# Mutating a nanobody against a Myroides DUF2262 protein

A glutamate on one strand of the target, a DUF2262 domain-containing protein from Myroides, distinguished this site: three consecutive residues of the starting nanobody formed hydrogen bonds to it. The surrounding surface mixed hydrophobic side chains with more acids and glycine-rich loop segments.

Target sequence: MTITVKDFEVADYDQDVLQMDLAHGEEEITIAIHNMDDNLEGLLADVNTIVSDLQAFDQRGKRLIVDELYDAYCEDGSITDEAFMQGLNLISLYFTGDTAVEFMYEGGDLFGGHFLTIEMANGQFDDGVCIDG

Starting nanobody: QVQLQESGGGLVQAGGSLRLSCKASGIKIRRSIMTWYRQAPGKERELVALISSRGYTRTVDSVKGRFTISRDNVQNTVYLEMNNLKPEDTAVYYCNARVSPARPEYWGQGTQVTVSS

Structure prediction before any mutation:
Amino acid sequence: MTITVKDFEVADYDQDVLQMDLAHGEEEITIAIHNMDDNLEGLLADVNTIVSDLQAFDQRGKRLIVDELYDAYCEDGSITDEAFMQGLNLISLYFTGDTAVEFMYEGGDLFGGHFLTIEMANGQFDDGVCIDG
Amino acid sequence: QVQLQESGGGLVQAGGSLRLSCKASGIKIRRSIMTWYRQAPGKERELVALISSRGYTRTVDSVKGRFTISRDNVQNTVYLEMNNLKPEDTAVYYCNARVSPARPEYWGQGTQVTVSS
Repeated sequence: MTITVKDFEVADYDQDVLQMDLAHGEEEITIAIHNMDDNLEGLLADVNTIVSDLQAFDQRGKRLIVDELYDAYCEDGSITDEAFMQGLNLISLYFTGDTAVEFMYEGGDLFGGHFLTIEMANGQFDDGVCIDG
Repeated sequence: QVQLQESGGGLVQAGGSLRLSCKASGIKIRRSIMTWYRQAPGKERELVALISSRGYTRTVDSVKGRFTISRDNVQNTVYLEMNNLKPEDTAVYYCNARVSPARPEYWGQGTQVTVSS
């Protein structure tokens, strides 16, 4: 499946943001692009690159979050590494150009009320998880 | 434009119940963390309950078992069901939204809840 501009709608809150829903497992995630200047073709290419292998990218993103946060927040062994990971849910991807992508997660019971954000550029995740919310 | 409109506040006797609503326009609550806050006179605004974009809910200890947050994604409305109300629940209740992915934040104007003894 190839995603094109026709799959997007303008976000009500920002006319420079285009967004769509995409099925991911039994849920939907939001794909958004920040459409500034004449970079739409590049943004769509970035979207299709990630979406074509989304399950693998999501798994890598979840592994990064576990590697960064599990020891700090679950040291007492109250949940397992696997249970921590299973509680993470990808909710959106935000494409800002030049292969940059924000992956945004919710952590359910563990991080209820927070967004967990990790950054990717050129198919590689940066270090660190931003806990926002 | 984005608006959060609270309703359902009012005067109620201790032990009574109220249901607050927060209708959103210009954003989708299914893409948002929706939170009820309250502020009593002379006190800081405090979190009461939240519902995440995936539907996870959390309620603070002081109202746990008495207040329930829920939502209707079709009506784009969040609710706070308040039971067994006490005079200390008297406050202005505010709806808040933090929207994914761009993360803008919005507040409603508030609705007054007054619980008489």

All structures and effects on binding described here were computed predictions, not laboratory measurements. Each variant was made from the baseline, the best design up to that point. Mutations always refer to the binder, whose binding loops are CDR1, CDR2 and CDR3, and numbering is sequential along each chain rather than by an antibody scheme.

Variant 1. With Val99Gln in CDR3, predicted binding regressed sharply from the baseline. The valine had only grazed the target's Tyr13 and Phe115. The glutamine variant could not be placed reliably, so contacts did not explain the loss.

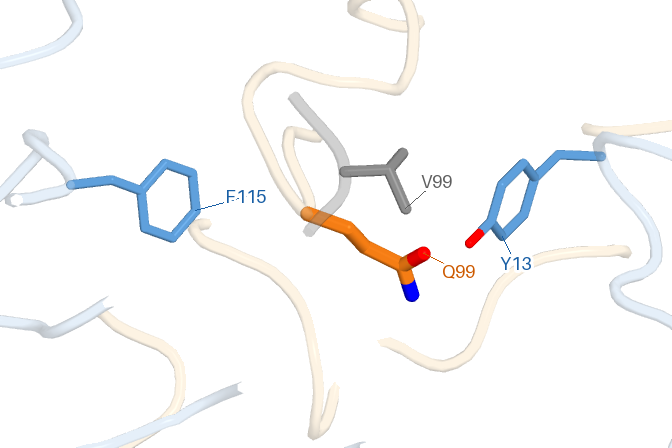
Val99Gln near target Tyr13 and Phe115, with the old side chain gray, the new one orange and target residues blue. Throughout, dashed lines are the polar contacts of just the one model drawn; only those that persist from model to model count as bonds in the text.

Variant 2. The verdict on Arg98Leu in CDR3 was a predicted gain. Arginine had rested against the target's Gly133 and hydrogen-bonded to its backbone. Leucine instead met target Phe115 and Asp132, while binder Ala102 reached target Tyr94. Covering the phenylalanine ring may have been worth more than the hydrogen bond. This became the baseline.

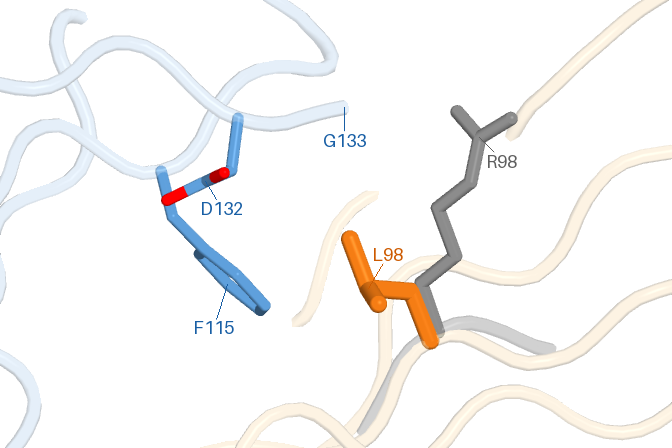
Arg98Leu beside target Phe115, Asp132 and Gly133.

Variant 3. For Ser100Pro in CDR3, predicted affinity was lower than the baseline's. Proline kept serine's contact with target Phe115 and added Met104, and binder Arg31 gained a salt bridge to target Glu28. However, binder Ile33 and Leu98 lost target Gly113 and Asp132, respectively. Proline's restricted backbone may have suited the loop poorly.

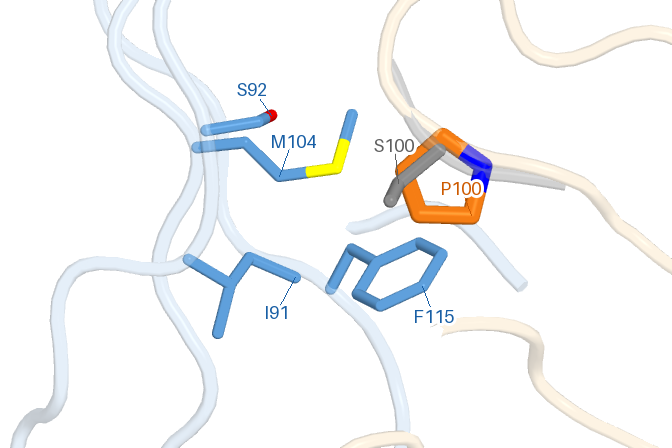
Ser100Pro with target Ile91, Ser92, Met104 and Phe115.

Variant 4. With Ser100Leu, predicted binding improved on the baseline. Leucine also spanned target Met104 and Phe115, and binder Arg103 joined it on that ring, although binder Ile33 and Leu50 left target Gly113. Leucine plausibly covered this hydrophobic patch without proline's constraints. It was carried forward alongside Leu98.

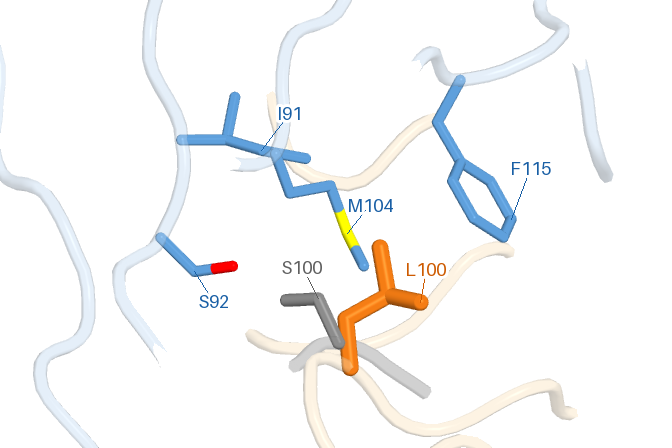
Ser100Leu with target Ile91, Ser92, Met104 and Phe115.

Variant 5. The computed verdict on Ile33Leu in CDR1 was neutral. The side chain exchanged target Phe115 for Gly133, and binder Arg103 also lost Phe115. These equally sized hydrophobic residues apparently offered comparable packing, and isoleucine stayed.

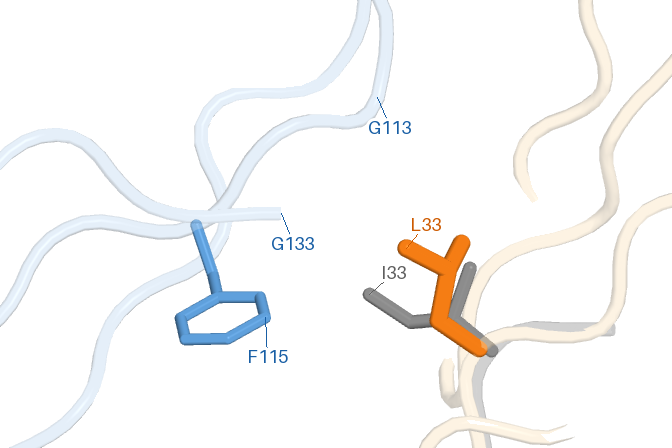
Ile33Leu near target Gly113, Phe115 and Gly133.

Variant 6. For Gly26Ser in CDR1, predicted affinity was similar to the baseline's. Both residues merely brushed the target's Asp12 and Tyr13, so the added hydroxyl probably had little to engage. Glycine was retained.

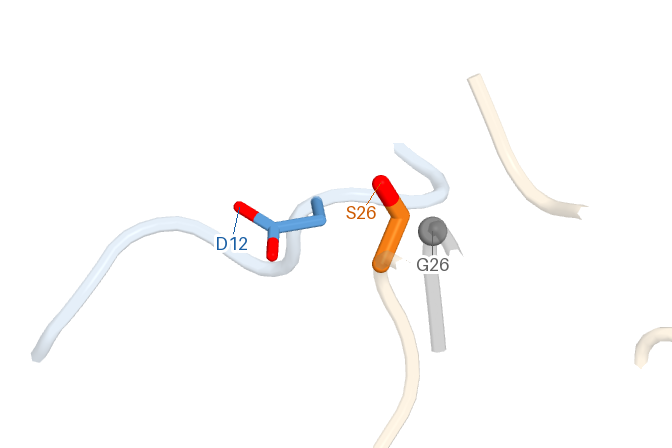
Gly26Ser near target Asp12.

Variant 7. With Tyr56Leu in CDR2, modelled binding fell below the baseline. Both side chains lay against target Gly108, but binder Ser53 lost its backbone hydrogen bond to target Glu106, the strand glutamate. A flat ring can lie closely over glycine, and here it may have helped seat the loop.

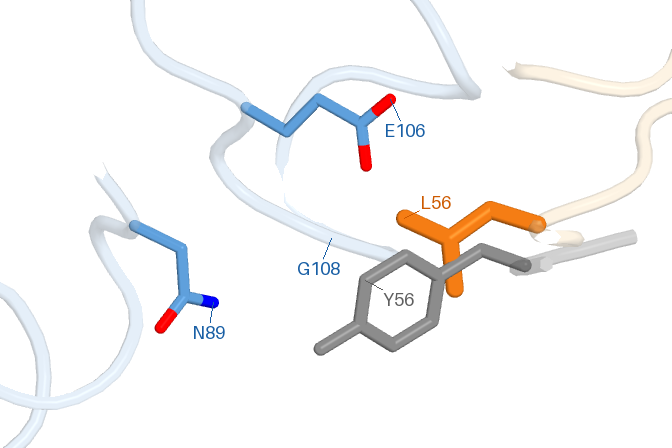
Tyr56Leu with target Asn89, Glu106 and Gly108.

Variant 8. The verdict on Ser52Arg in CDR2 was a large predicted loss. Serine had hydrogen-bonded to target Glu106. Arginine formed a salt bridge there and bonded to the backbone of target Gly113 and His114, yet binder Ser53 lost its backbone bond to Glu106. Despite the complementary charge, arginine's bulk probably disturbed a closely fitted arrangement.

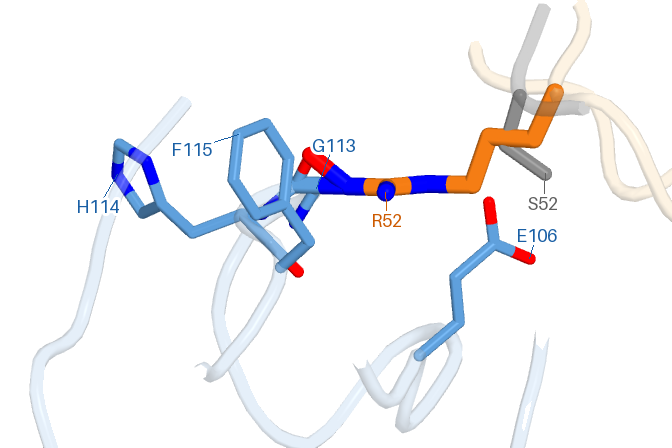
Ser52Arg beside target Glu106, Gly113, His114 and Phe115.

Variant 9. For Arg58Gly in CDR2 with Leu98Tyr and Leu100Val in CDR3, predicted affinity was far lower than the baseline's. Glycine gave up arginine's contact with target Gly112, and tyrosine stayed on target Phe115. Valine kept target Met104 but traded Phe115 for Ile91. Lost packing may have contributed, but no single mutation could be blamed.

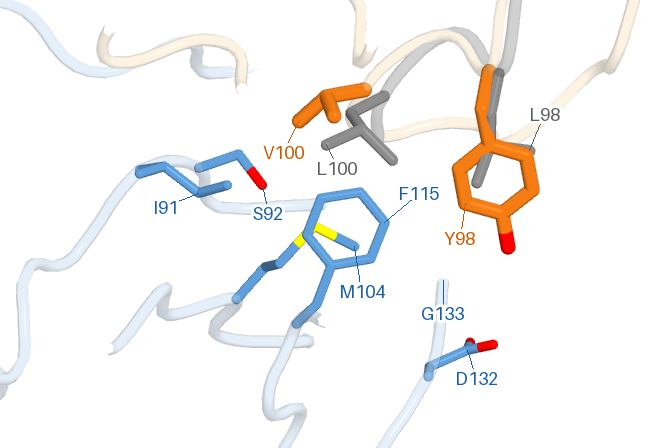
Leu100Val and Leu98Tyr among target residues including Ile91, Met104 and Phe115.

Variant 10. With Leu100Arg, predicted binding dropped far below the baseline. Arginine hydrogen-bonded to the target's Thr30, Ser92 and Ile91 backbone and still touched Phe115, but it abandoned Met104. The new bonds probably could not repay the cost of stripping water from a charge beside hydrophobic residues.

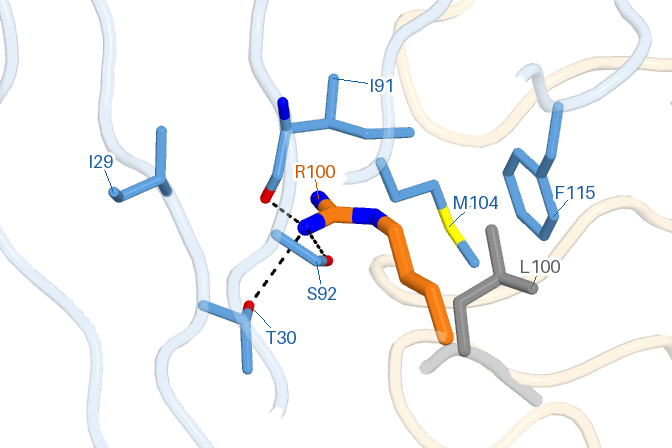
Leu100Arg among target residues including Thr30, Ile91, Ser92, Met104 and Phe115.

Variant 11. The verdict on Ala102Gly in CDR3 was a predicted loss. Alanine had nestled against the target's Tyr13 and Tyr94, whereas glycine scarcely reached Tyr94. Removing the methyl group likely cost packing and may also have loosened the loop.

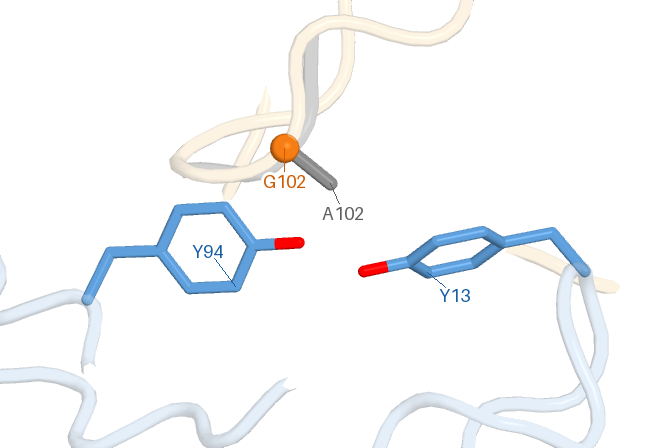
Ala102Gly beside target Tyr13 and Tyr94.

Variant 12. For Arg54Asn in CDR2, expected affinity was lower than the baseline's. Arginine had stretched along target Glu27, Ile91 and Glu106, hydrogen-bonding to the backbone of Glu28 and Leu90. Asparagine retained only Glu106, suggesting that this acidic region favored arginine's reach and perhaps its charge.

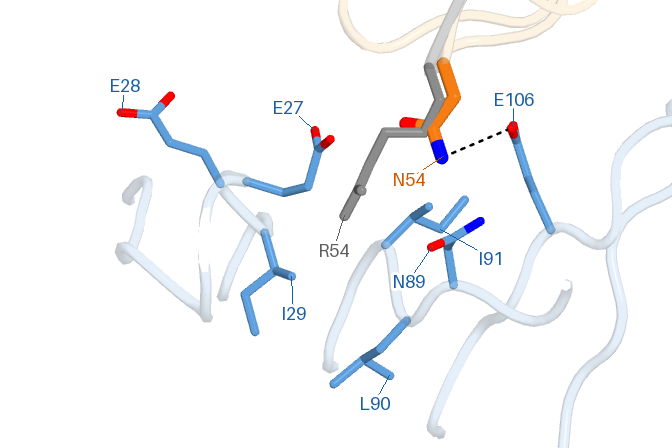
Arg54Asn among target residues including Glu27, Glu28, Leu90, Ile91 and Glu106.

Variant 13. With Arg30Ser, Ser53Val and Ala102Val, one in each loop, predicted binding improved on the baseline. Binder Ser30 relinquished arginine's salt bridge to target Asp21. Binder Val53 lost serine's side-chain bond to target Glu106 but kept the backbone bond and gained Ile91. Binder Val102 added target Val17 to Tyr13 and Tyr94. Extra hydrophobic packing may have outweighed the polar losses, although individual contributions were not separated. All three mutations entered the baseline.

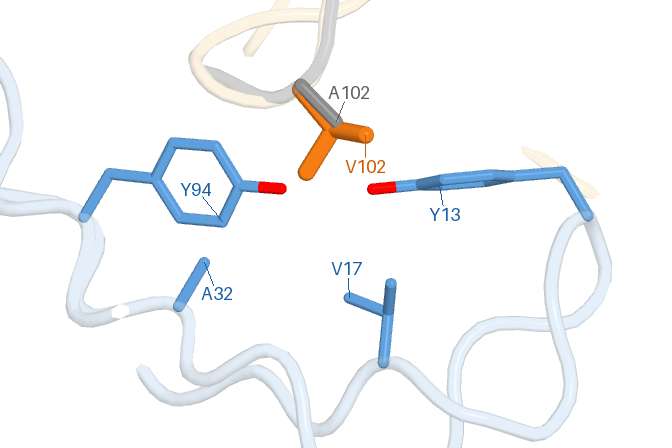
Ala102Val with target Tyr13, Val17, Ala32 and Tyr94.

Variant 14. The verdict on Arg54Ser in CDR2 with Val102Trp and Tyr106Val in CDR3 was a large predicted loss. Serine bonded to target Glu106 but lost arginine's other partners. Tryptophan added target Gln19 and Ala32, while binder Val106 lost a faint contact with target Tyr13. The shortening at position 54 echoed variant 12, though crowding by tryptophan could also have mattered.

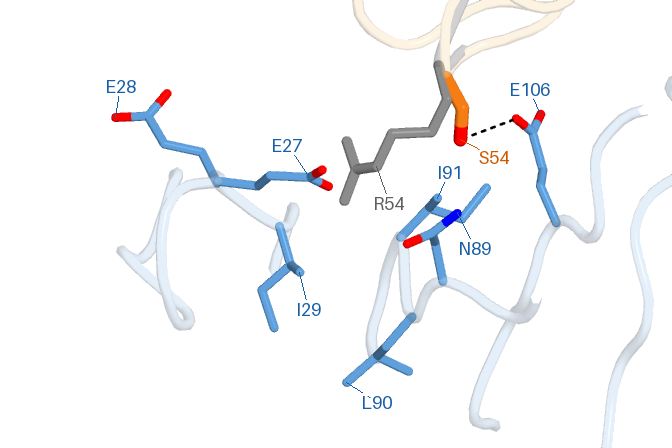
Arg54Ser among target residues including Glu27, Glu28, Leu90, Ile91 and Glu106.

Variant 15. For Tyr56Asn in CDR2 with Pro101Phe and Pro104His in CDR3, predicted affinity was far lower than the baseline's. Asparagine surrendered tyrosine's packing across target Gly108, Asp109, Gly112 and Gly113. Phenylalanine kept target Ala32, Ser92 and Tyr94 and added Thr30, but histidine left target Tyr13, and binder Val102 lost target Val17 and Tyr94. New salt bridges elsewhere apparently did not compensate, and each mutation's share remained unknown.

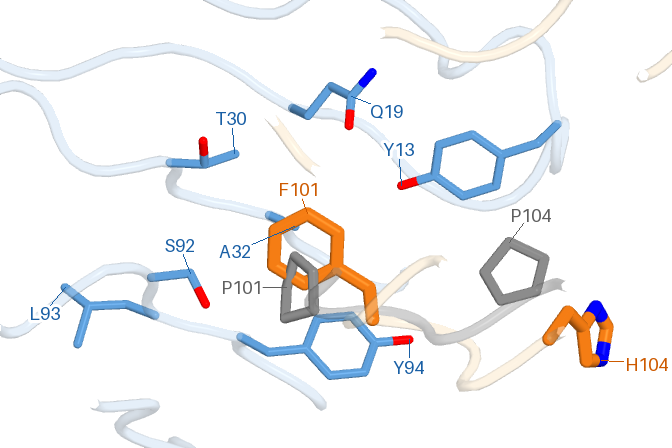
Pro101Phe and Pro104His among target residues including Tyr13, Thr30, Ala32, Ser92 and Tyr94.

Variant 16. With Val53Asn in CDR2, modelled binding regressed steeply from the baseline. Valine had pressed against target Ile91 while its backbone bonded to Glu106; asparagine only skimmed both. Since serine had also maintained that bond, asparagine's size or shape may have mattered more than polarity alone.

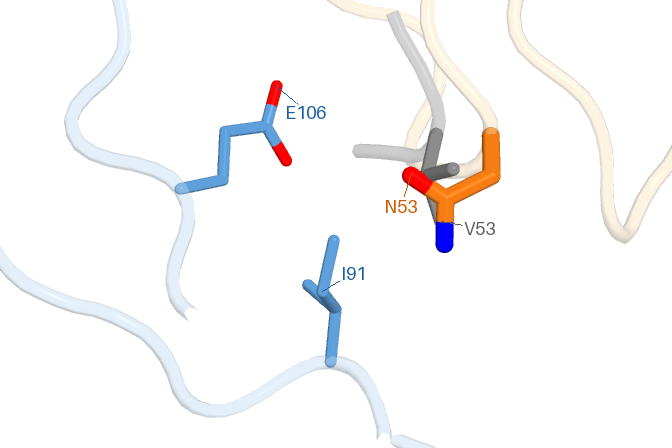
Val53Asn beside target Ile91 and Glu106.

Variant 17. The verdict on Arg103Asn in CDR3 was a predicted loss. Arginine had formed a salt bridge with target Glu102 and leaned on Phe115. The shorter, neutral asparagine made only glancing contact with target Met104 and Phe115, suggesting that both length and charge were useful.

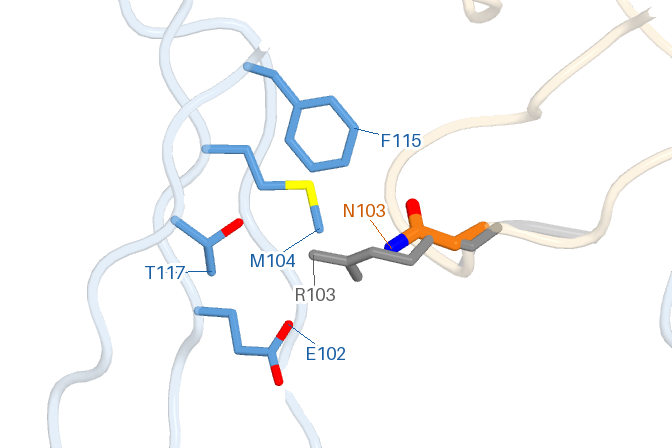
Arg103Asn with target Glu102, Met104, Phe115 and Thr117.

The best design overall was variant 13, carrying Arg30Ser, Ser53Val, Arg98Leu, Ser100Leu and Ala102Val. Its predicted binding was far better than the starting nanobody's, and its interface was modelled with confidence.

Final nanobody: QVQLQESGGGLVQAGGSLRLSCKASGIKISRSIMTWYRQAPGKERELVALISVRGYTRTVDSVKGRFTISRDNVQNTVYLEMNNLKPEDTAVYYCNALVLPVRPEYWGQGTQVTVSS

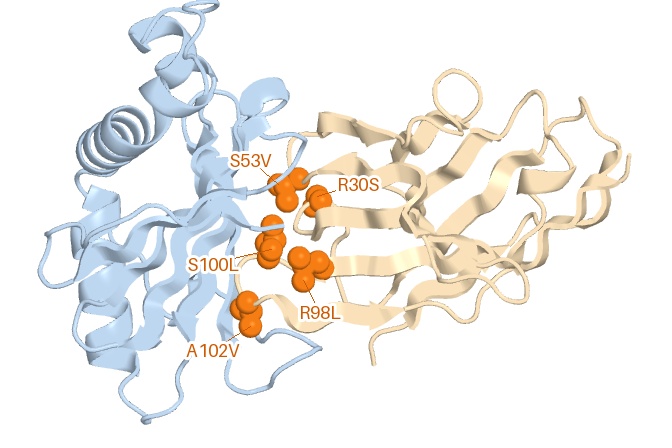
The final complex, with the target pale blue, the binder pale orange and side chains that differ from the start as orange spheres.

In CDR3, the predictions favored moderately sized hydrophobic side chains: leucines at binder positions 98 and 100, together covering target Phe115 and Met104, and alanine or valine at 102 against target Tyr13 and Tyr94. Binder Pro101 and Pro104 also lay against these tyrosines, though neither was changed alone.

Around target Glu106, they favored a small hydrogen-bonding serine at binder position 52, a compact residue preserving the backbone bond at 53, and tyrosine at 56. The valines at 53 and 102 were supported only as part of a combined change. Long, positive arginines were preferred at binder position 54, reaching the target's backbone near Glu27, and at 103, pairing with target Glu102.

The predictions argued against shortening those arginines, and against giving the binder arginine at 52 or 100, asparagine at 53, glutamine at 99, proline at 100 or glycine at 102. Overall, they favored adding well-fitted hydrophobic contact while preserving the binder's backbone hydrogen bonding to target Glu106.